# Designing a minibinder for the microsporidian protein ECU09_1470

Our target was ECU09_1470, an RRM domain-containing protein from Microsporidia. Its site offered an exposed strand edge beside a helix, with both hydrophobic and charged side chains. The starting binder had 69 residues.

Target sequence: MQSTRKTNQLAIPDLSGKVTIGDLLEAFSSYEKEIISIKLSKQRRSRDEDLKVGYVEFETVEDTEKAYGEGSVKVAGEAKALHYAKRKDQRMKERVIVSSKKVYISGIPEDTDKDELSALLGNCRISGGDKGKNYLFAEYDNSEEQERALSKINNMKIKGSKLFAMPAYEKANIGRIGRRKGDFN

Starting binder: RKYRYRVEVRQRPSPDGTVIVYVDIPGVRDEDRDEEVEYAFLFRVPNPADRRWLRYYARLALRRLRRLQ

Co-folded model of the target and the binder:
């Protein structure tokens, strides 16, 4: 029954009390790009108060399935069983993903000429930047354009004011029901 | 719940030219169990960021942590 409840998080119980977050990172090093968080907590129902449980959260259920399929993982020299974490897919939370296309831009003077701004940002979809705001979002077609834009914008000034650009975060829609639109950092 | 968390931000280059940003939060109080847990949040970014980008990812990690609690 547990094997039919796939989630985006694995649980690794029965860890030594000496295990660290770093040990878990090493154990899952081949999945480092797919991991979004690691949690390390005490194993509450153990008679040995020194035992810990690790939780490794992946970007997708598919990434999790790939790691789960190895059956076990070596943590600090000891083989440990892998389990899907309980009920994570039933209590889906918004996942924060660093956008490969969208850029958050701040430092824009309020009286900036719209045509000048559009020319500086290039071919992108602009959102945010309501009147009175000194920031906006620019979404480019792909990650190569985003990277070029990040470099360009971070070397710019408008009216002596330095611009600041960074990749925006996005909500991952992991259910069929839509998520709230408009959340940003 | 209004707790201050000690946050450590690190970055490490990846072989494919991207950078992994780690936000370590070593002491998070579990409200139901009155015990501390450790979190690390990982973000993949296309290139190394200056200090302002690191603060951005720290804020993202803390926002996510609050949603978990």
């Amino acid at each position: 029954m547990q094997s039919t409840r796939k989630t985006n998080q694995l649980a690794i119980p029965d860890l030594s009390g000496k295990v660290t977050i770093g040990d878990l990172l090493e154990a899952f090093s081949s999945y480092e790009k797919e991991i979004i968080s690691i949690k390390l907590s005490k194993q509450r129902r153990s008679r040995d108060e020194d035992l810990k449980v690790g939780y490794v959260e992946f970007e997708t259920v598919e990434d999790t399935e790939k790691a789960y399929g190895e059956g076990s993982v070596k943590v600090a020299g000891e083989a440990k069983a892998l389990h899907y974490a309980k009920r994570k897919d039933q209590r889906m939370k918004e996942r924060v993903i660093v956008s490969s296309k969208k850029v958050y831009i701040s430092g824009i003077p309020e009286d900036t000429d719209k045509d000048e701004l559009s020319a500086l940002l290039g071919n992108c979809r602009i959102s945010g930047g309501d009147k009175g705001k000194n920031y906006l979002f620019a979404e480019y077609d792909n990650s190569e354009e985003q990277e070029r834009a990040l470099s360009k914008i971070n070397n710019m000034k408008i009216k002596g004011s330095k611009l600041f650009a960074m990749p925006a975060y996005e909500k991952a829609n992991i259910g069929r029901i839509g998520r709230r639109k408009g959340d940003f950092n | 719940r209004k707790y201050r968390y000690r946050v450590e931000v690190r970055q490490r280059p990846s072989p494919d030219g991207t950078v992994i940003v780690y936000v370590d939060i070593p002491g998070v109080r579990d409200e139901d169990r009155d015990e501390e847990v450790e979190y690390a949040f990982l973000f993949r970014v296309p290139n190394p960021a200056d200090r302002r980008w690191l603060r951005y990812y720290a804020r993202l990690a803390l926002r996510r942590l609050r949603r978990l609690q």

Every structure here was computed, and every change in binding was predicted rather than measured.

At the outset, the binder's third strand paired with the target's backbone at Ile36, Ile38 and Leu40. Other binder side chains met the target's Leu25, Glu32 and Lys33, while the binder's helix and the loop before it reached the target around Phe164 to Tyr169. Each design was compared with the best one so far, which we'll call the parent.

## R64Y

We began with Arg64 in the binder's helix, which formed a salt bridge with the target's Glu57. For the R64Y variant, predicted affinity fell relative to the parent. The complex could not be modelled reliably, so losing the charge pair was only a possible explanation.

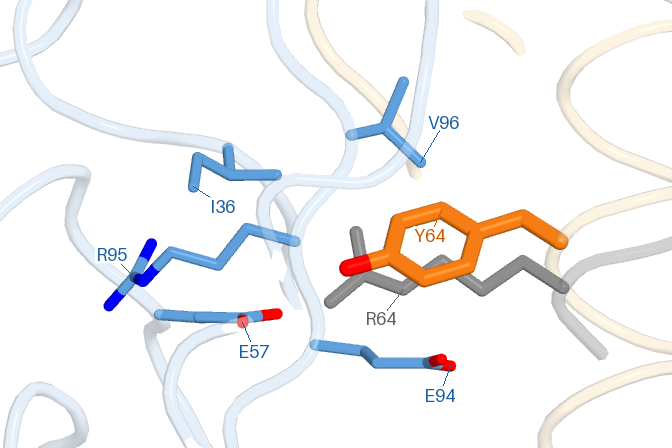
R64Y near the target's Glu57 and Glu94, with the old side chain gray, the new one orange and target residues blue. Here and below, any dashes link polar atoms that lie close in one sampled model; some don't hold up in repeat predictions, and the text doesn't count them.

## A40N and Y56Q

The binder's Ala40, in the third strand, hydrogen-bonded backbone to backbone with the target's Ile38. Its helical Tyr56 touched the target's Met166 and bonded to the backbone of Tyr169. After A40N and Y56Q, the binder showed a large predicted loss in affinity. No trustworthy pose emerged, and neither edit could be singled out.

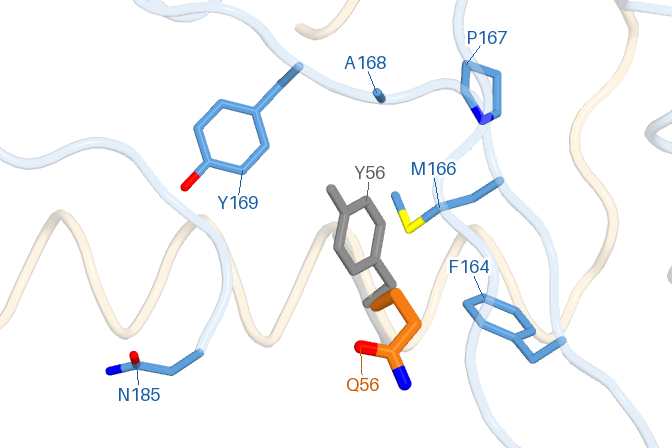
Y56Q near the target's Phe164, Met166 and Tyr169.

## E35Q

Also in the third strand, the binder's Glu35 only grazed the target's Lys42 and Arg44. What E35Q produced was tighter predicted binding. Gln35 rested against Lys42 and hydrogen-bonded to its backbone. An amide can donate a hydrogen bond where a carboxylate cannot, which may explain why a neutral residue suited these basic neighbors. This design became the parent.

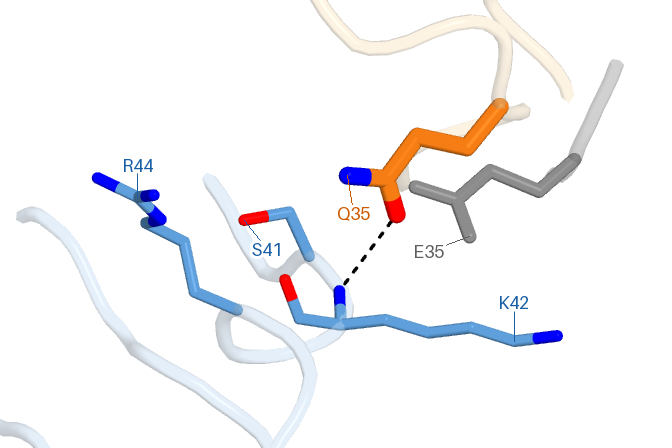
E35Q beside the target's Ser41, Lys42 and Arg44.

## L60Y and R63Y

In the binder's helix, Leu60 leaned on the target's Tyr169, while Arg63 had no lasting contact. The sequence containing L60Y and R63Y was predicted to bind more loosely. Both tyrosines reached the target's Val96, with Tyr60 retaining Tyr169 and Tyr63 adding Lys171. However, the binder's Trp53 lost the target's Ala165 and Met166, so the added bulk may have traded away existing packing.

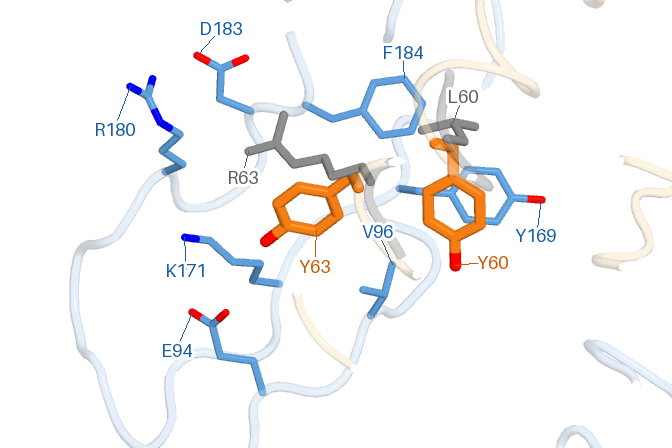
L60Y and R63Y near the target's Val96, Tyr169 and Lys171.

## R12V

Arg12, in the binder's first strand, made a salt bridge with the target's Glu32. For the R12V variant, computed affinity fell. Val12 found no steady partner and the pose moved, presumably because a short, uncharged side chain could not hold that glutamate.

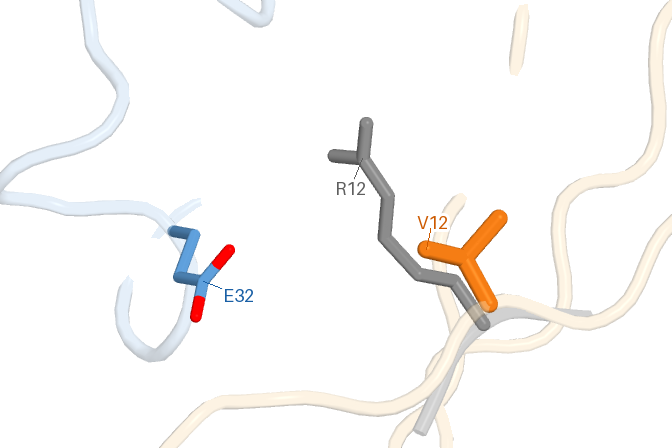
R12V opposite the target's Glu32.

## Y22W and W53P

The binder's second-strand Tyr22 touched the target's Leu25 and hydrogen-bonded to Glu32. Its loop residue Trp53 lay against the target's Phe164, Ala165 and Met166. After Y22W and W53P, the binder showed a predicted gain in affinity.

Trp22 kept Leu25 without the hydrogen bond, and Pro53 had no steady contact. In the shifted pose, the binder's Ser14 bonded to the target's Glu32, and its Arg12 paired with the target's Glu26. The Phe164 patch thus seemed dispensable, though neither edit could take sole credit. Both were carried forward.

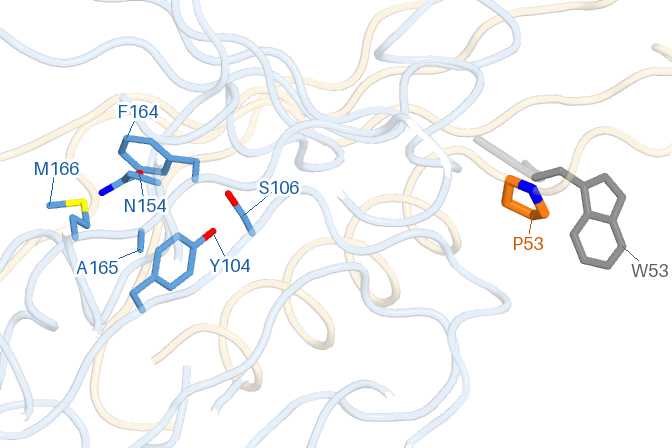
W53P near the target's Phe164, Ala165 and Met166.

## Y39I

In the pairing strand, the binder's Tyr39 rested on the target's Lys39. What Y39I produced was tighter predicted binding. Ile39 touched both Ser37 and Lys39 of the target, and the binder's Arg33 gained contact with the target's Tyr55. Beta-branched side chains favor strands, and this compact one may have fitted the neighboring strand better. The edit was kept.

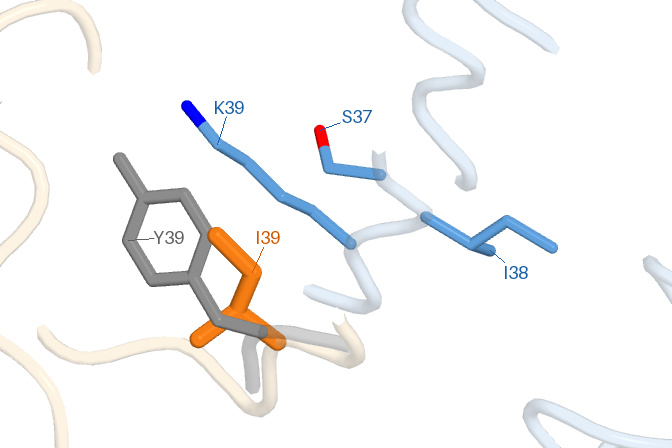
Y39I beside the target's Ser37 and Lys39, with the old binder laid onto the new pose.

## D24E and Y56R

The binder's second-strand Asp24 just brushed the target's Ile21, as its helical Tyr56 now did the target's Phe164. The sequence containing D24E and Y56R was predicted to bind more tightly.

Glu24 settled against Ile21, perhaps through its extra methylene, while Arg56 had no steady partner. The pose shifted, and the binder's Gln35 gained a hydrogen bond to the target's Arg44. The edits' contributions could not be separated, and both entered the new parent.

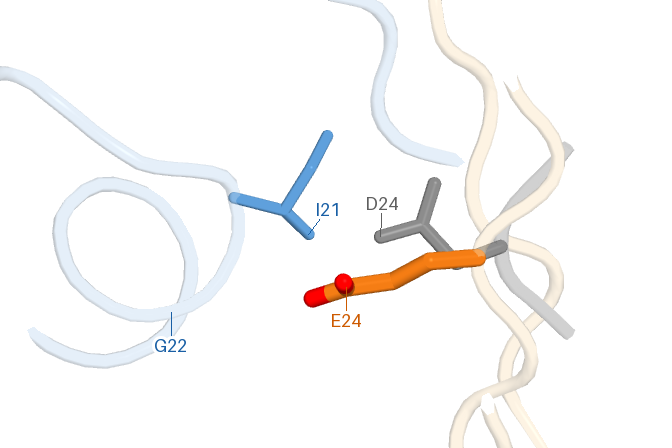
D24E next to the target's Ile21 and Gly22.

## R12L and I20P

The target's Glu32 paired with the binder's Arg12 and also touched Ile20 in the binder's second strand. For the variant with R12L and I20P, predicted affinity fell sharply. No dependable pose was found. Leucine cannot form the salt bridge, and proline removes a backbone hydrogen-bond donor from a strand, so either might have contributed.

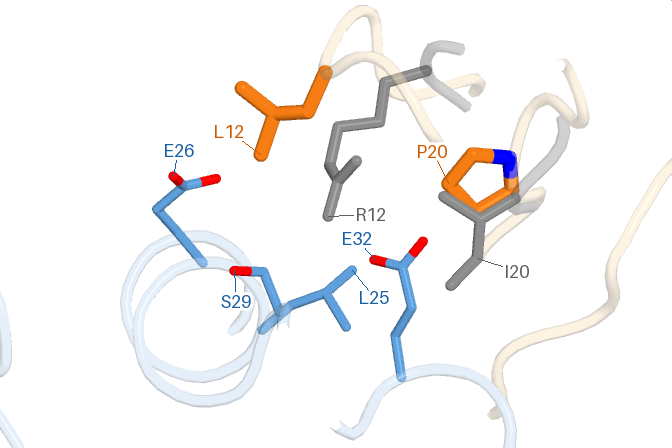
R12L and I20P near the target's Leu25 and Glu32, with the variant laid onto the earlier pose.

## R12H and V37I

Here the binder's Arg12, the partner of the target's Glu32, changed along with third-strand Val37, which touched the target's Lys39, Leu40 and Ser41. After R12H and V37I, the binder showed a large predicted loss in affinity.

His12 offered Glu32 a hydrogen bond in place of the salt bridge, and Ile37 lost Leu40. The pose moved, and the binder's Asp30 lost its salt bridge to the target's Lys39. Weaker charge pairing or a poorer strand fit could have been responsible.

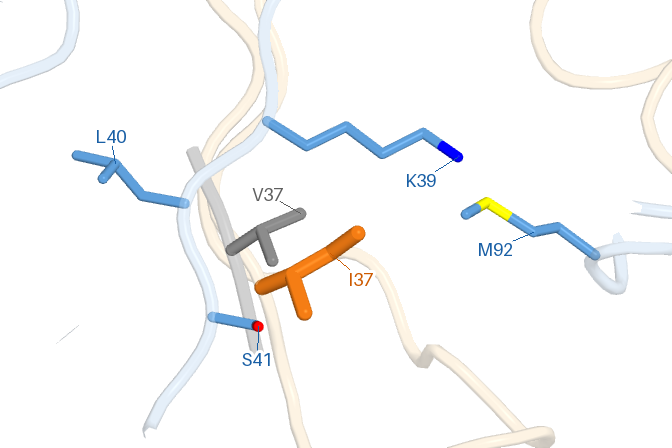
V37I beside the target's Lys39, Leu40 and Ser41, with the old binder laid onto the new pose.

## L42Y

The binder's third-strand Leu42 nestled against the target's Ile35, Ser37 and Ile38, and paired with the backbone of Ile36. What L42Y produced was much weaker predicted binding. Tyr42 touched the target's Leu25 and Ile35, but the other contacts vanished, including the backbone bond. The ring was probably too large to let the strands close.

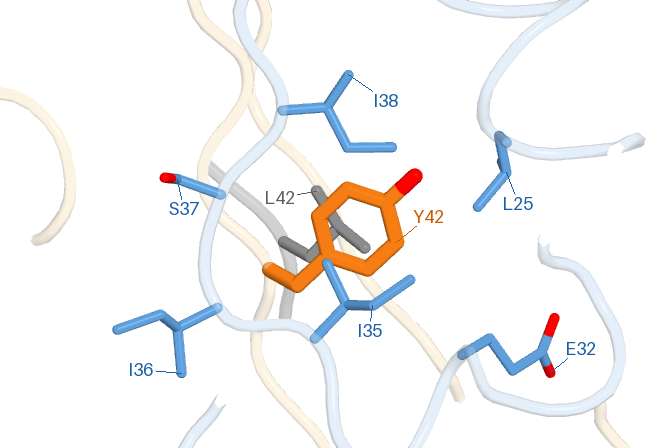
L42Y among the target's Leu25, Ile35, Ile36 and Ile38.

## D16R and R33H

Both edits lay in binder loops. Asp16 formed a salt bridge with the target's Lys33. Arg33 lay against the target's Tyr55 and hydrogen-bonded to its Gln9 and Lys86 backbone, while its own backbone bonded to the target's Arg44 and Arg179. The sequence containing D16R and R33H was predicted to bind far more loosely.

In a shifted pose, Arg16 scarcely met Lys33, and His33 only skimmed Arg44. Charge repulsion and the lost network were both plausible causes.

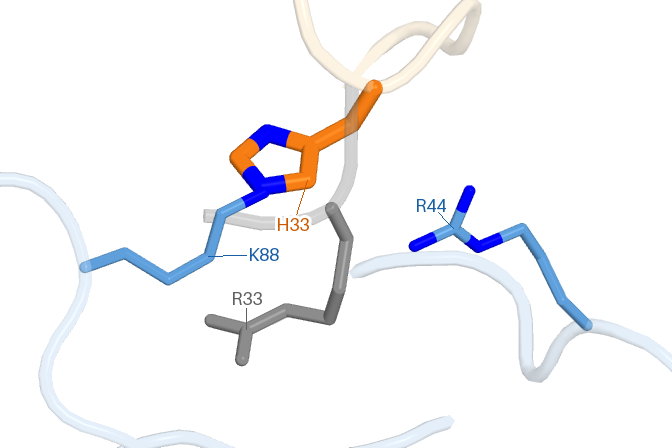
R33H near the target's Arg44 and Lys88, with the old binder laid onto the new pose.

## R33K

Next, the binder's Arg33, with that same network around the target's Gln9, Tyr55 and Lys86, changed alone. For the R33K variant, predicted affinity fell. The new lysine only grazed the target's Ser41 and Tyr55, and the binder's Asp32 lost its salt bridge to the target's Arg87. Since the charge was preserved, arginine's flat, hydrogen-bonding guanidinium group seemed to be what mattered.

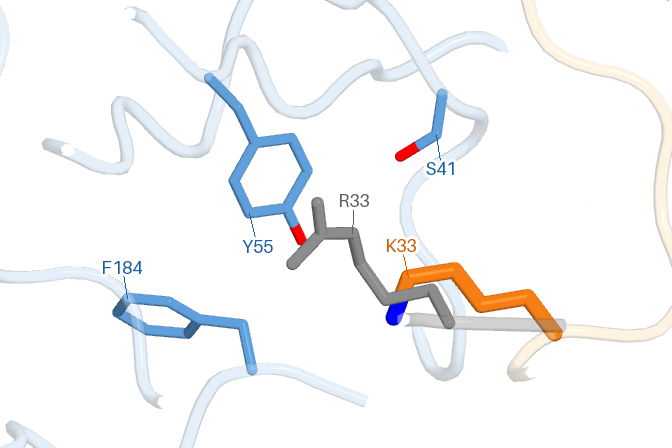
R33K near the target's Ser41 and Tyr55, with the old binder laid onto the new pose.

## D32K

In the same loop, the binder's Asp32 formed salt bridges with the target's Lys39 and Arg87, and backbone-mediated hydrogen bonds with Lys88 and Arg91. After D32K, the binder showed a large predicted loss in affinity. Lys32 held only Lys88, and the binder's Arg33 lost the target's Gln9 and Lys86. A positive charge in this basic patch likely unsettled the loop.

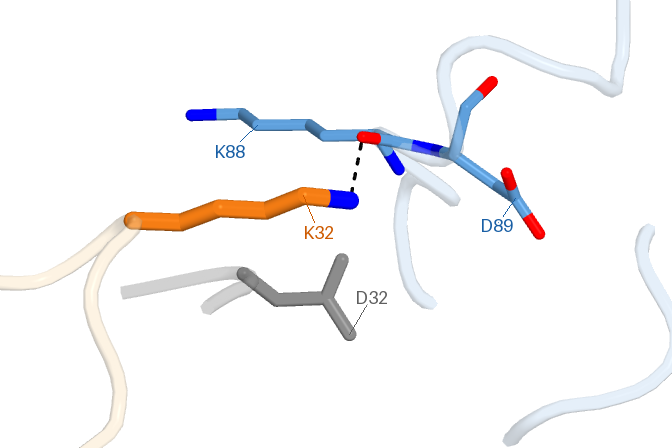
D32K near the target's Lys88 and Asp89, with the old binder laid onto the new pose.

## E36R and R64L

The binder's third-strand Glu36 and helical Arg64 had only glancing contacts, with the target's Ser41 and Ile36 respectively. What E36R and R64L produced was weaker predicted binding.

Arg36 stayed marginal, while Leu64 reached the target's Val96 and Tyr169. The pose shifted, parting the binder's Gln35 from the target's Arg44 and its Asp32 from the target's Arg91. Those losses may have outweighed the new packing, though neither edit was tested alone.

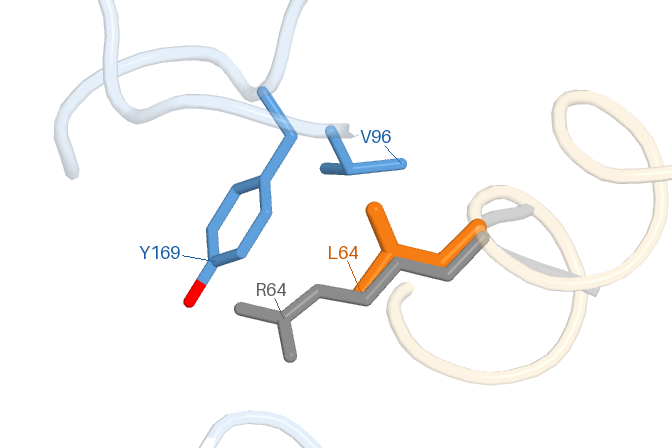
R64L near the target's Val96 and Tyr169, with the old binder laid onto the new pose.

## R12Y and D32E

These edits concerned the binder's Arg12, paired with the target's Glu32, and its Asp32, paired with the target's Lys39 and Arg87. The sequence containing R12Y and D32E was predicted to bind far more loosely.

Tyr12 merely brushed the target's Leu25. The new glutamate still touched the target's Arg87, Lys88 and Arg91, but without the salt bridges. Side-chain length may have mattered here, although losing Arg12 could also explain the result.

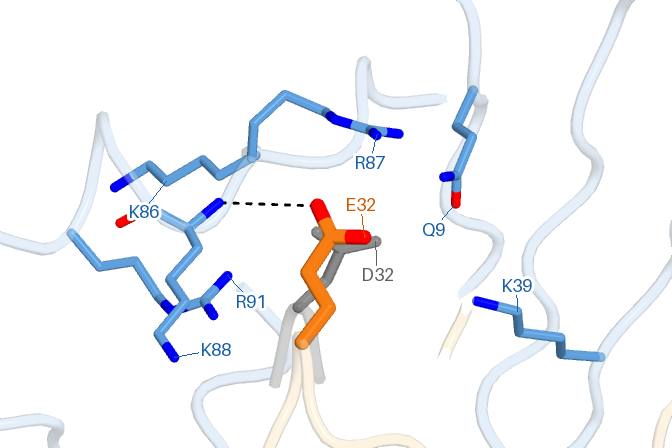
D32E among the target's Lys39, Arg87, Lys88 and Arg91.

## E24F

The binder's Glu24 rested against the target's Ile21. For the E24F variant, predicted affinity fell steeply. Phe24 still touched Ile21, but the pose moved, separating the binder's Ser14 from the target's Glu32 and its Asp30 from the target's Lys39. Even beside a hydrophobic partner, the rigid ring apparently displaced useful contacts.

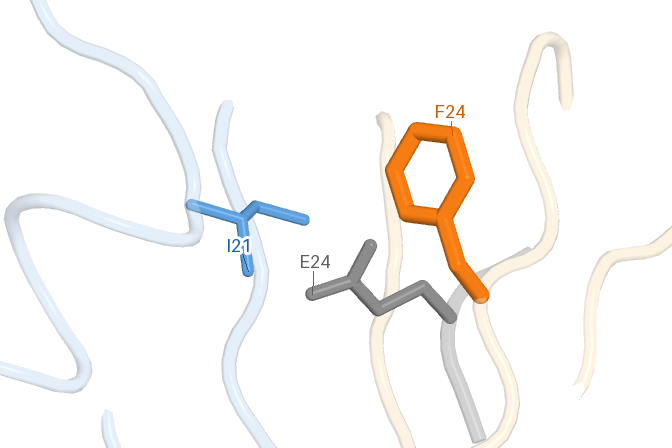
E24F beside the target's Ile21, with the old binder laid onto the new pose.

## S14Y

In the binder's first strand, Ser14 hydrogen-bonded to the target's Glu32. After S14Y, the binder showed a large predicted loss in affinity. Tyr14 only skimmed the target's Ser29, and the binder's Ile20 also lost Glu32. Tyrosine retains a hydroxyl, but probably held it too far out to replace serine's.

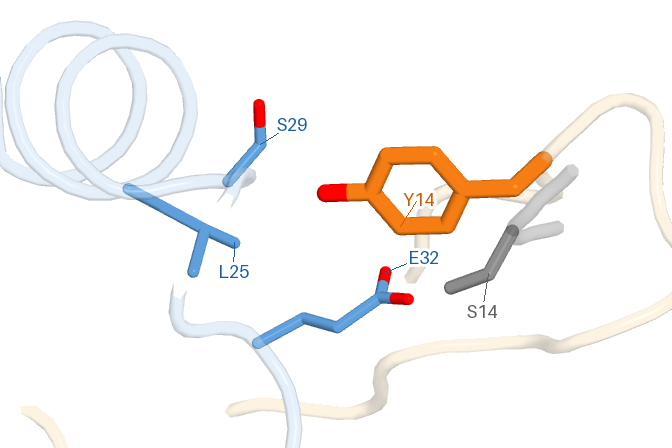
S14Y near the target's Leu25, Ser29 and Glu32.

## What this target wants from a binder

The best design carried Y22W, D24E, E35Q, Y39I, W53P and Y56R. It had a confidently modelled interface and was predicted to bind far better than the start.

Final binder: RKYRYRVEVRQRPSPDGTVIVWVEIPGVRDEDRDQEVEIAFLFRVPNPADRRPLRRYARLALRRLRRLQ

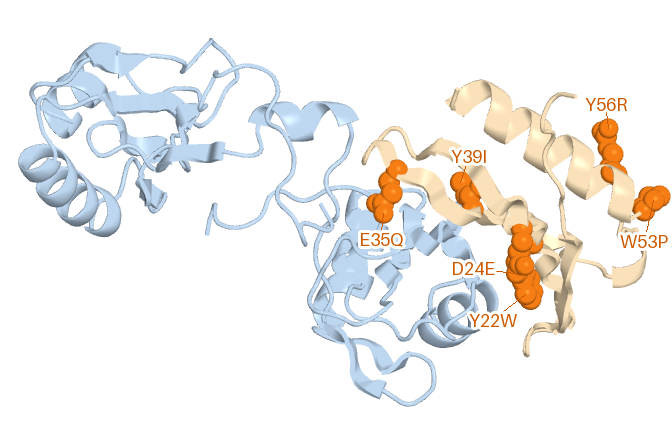
The final complex, with the target pale blue, the binder pale orange and side chains that differ from the start as orange spheres.

The predictions favored a binder strand paired with the target's Ile36 to Leu40, with compact side chains at the binder's Ile39 and Leu42 and a hydrogen-bonding amide at Gln35. They favored the binder's Arg12 and small, polar Ser14 facing the target's Glu32. The binder's Trp22 and Glu24 covered the target's Leu25 and Ile21, though each arrived with another edit.

In the binder's loop, the models preferred acidic Asp32 against the target's Lys39 and Arg87, with Arg33 beside it rather than lysine. They disfavored aromatic rings at binder positions 14, 24 and 42, a positive charge at 32, and replacing Arg12. Extra packing from the binder's helix brought no predicted benefit in the designs tried, and the final interface rested on the binder's strands and their connecting loops.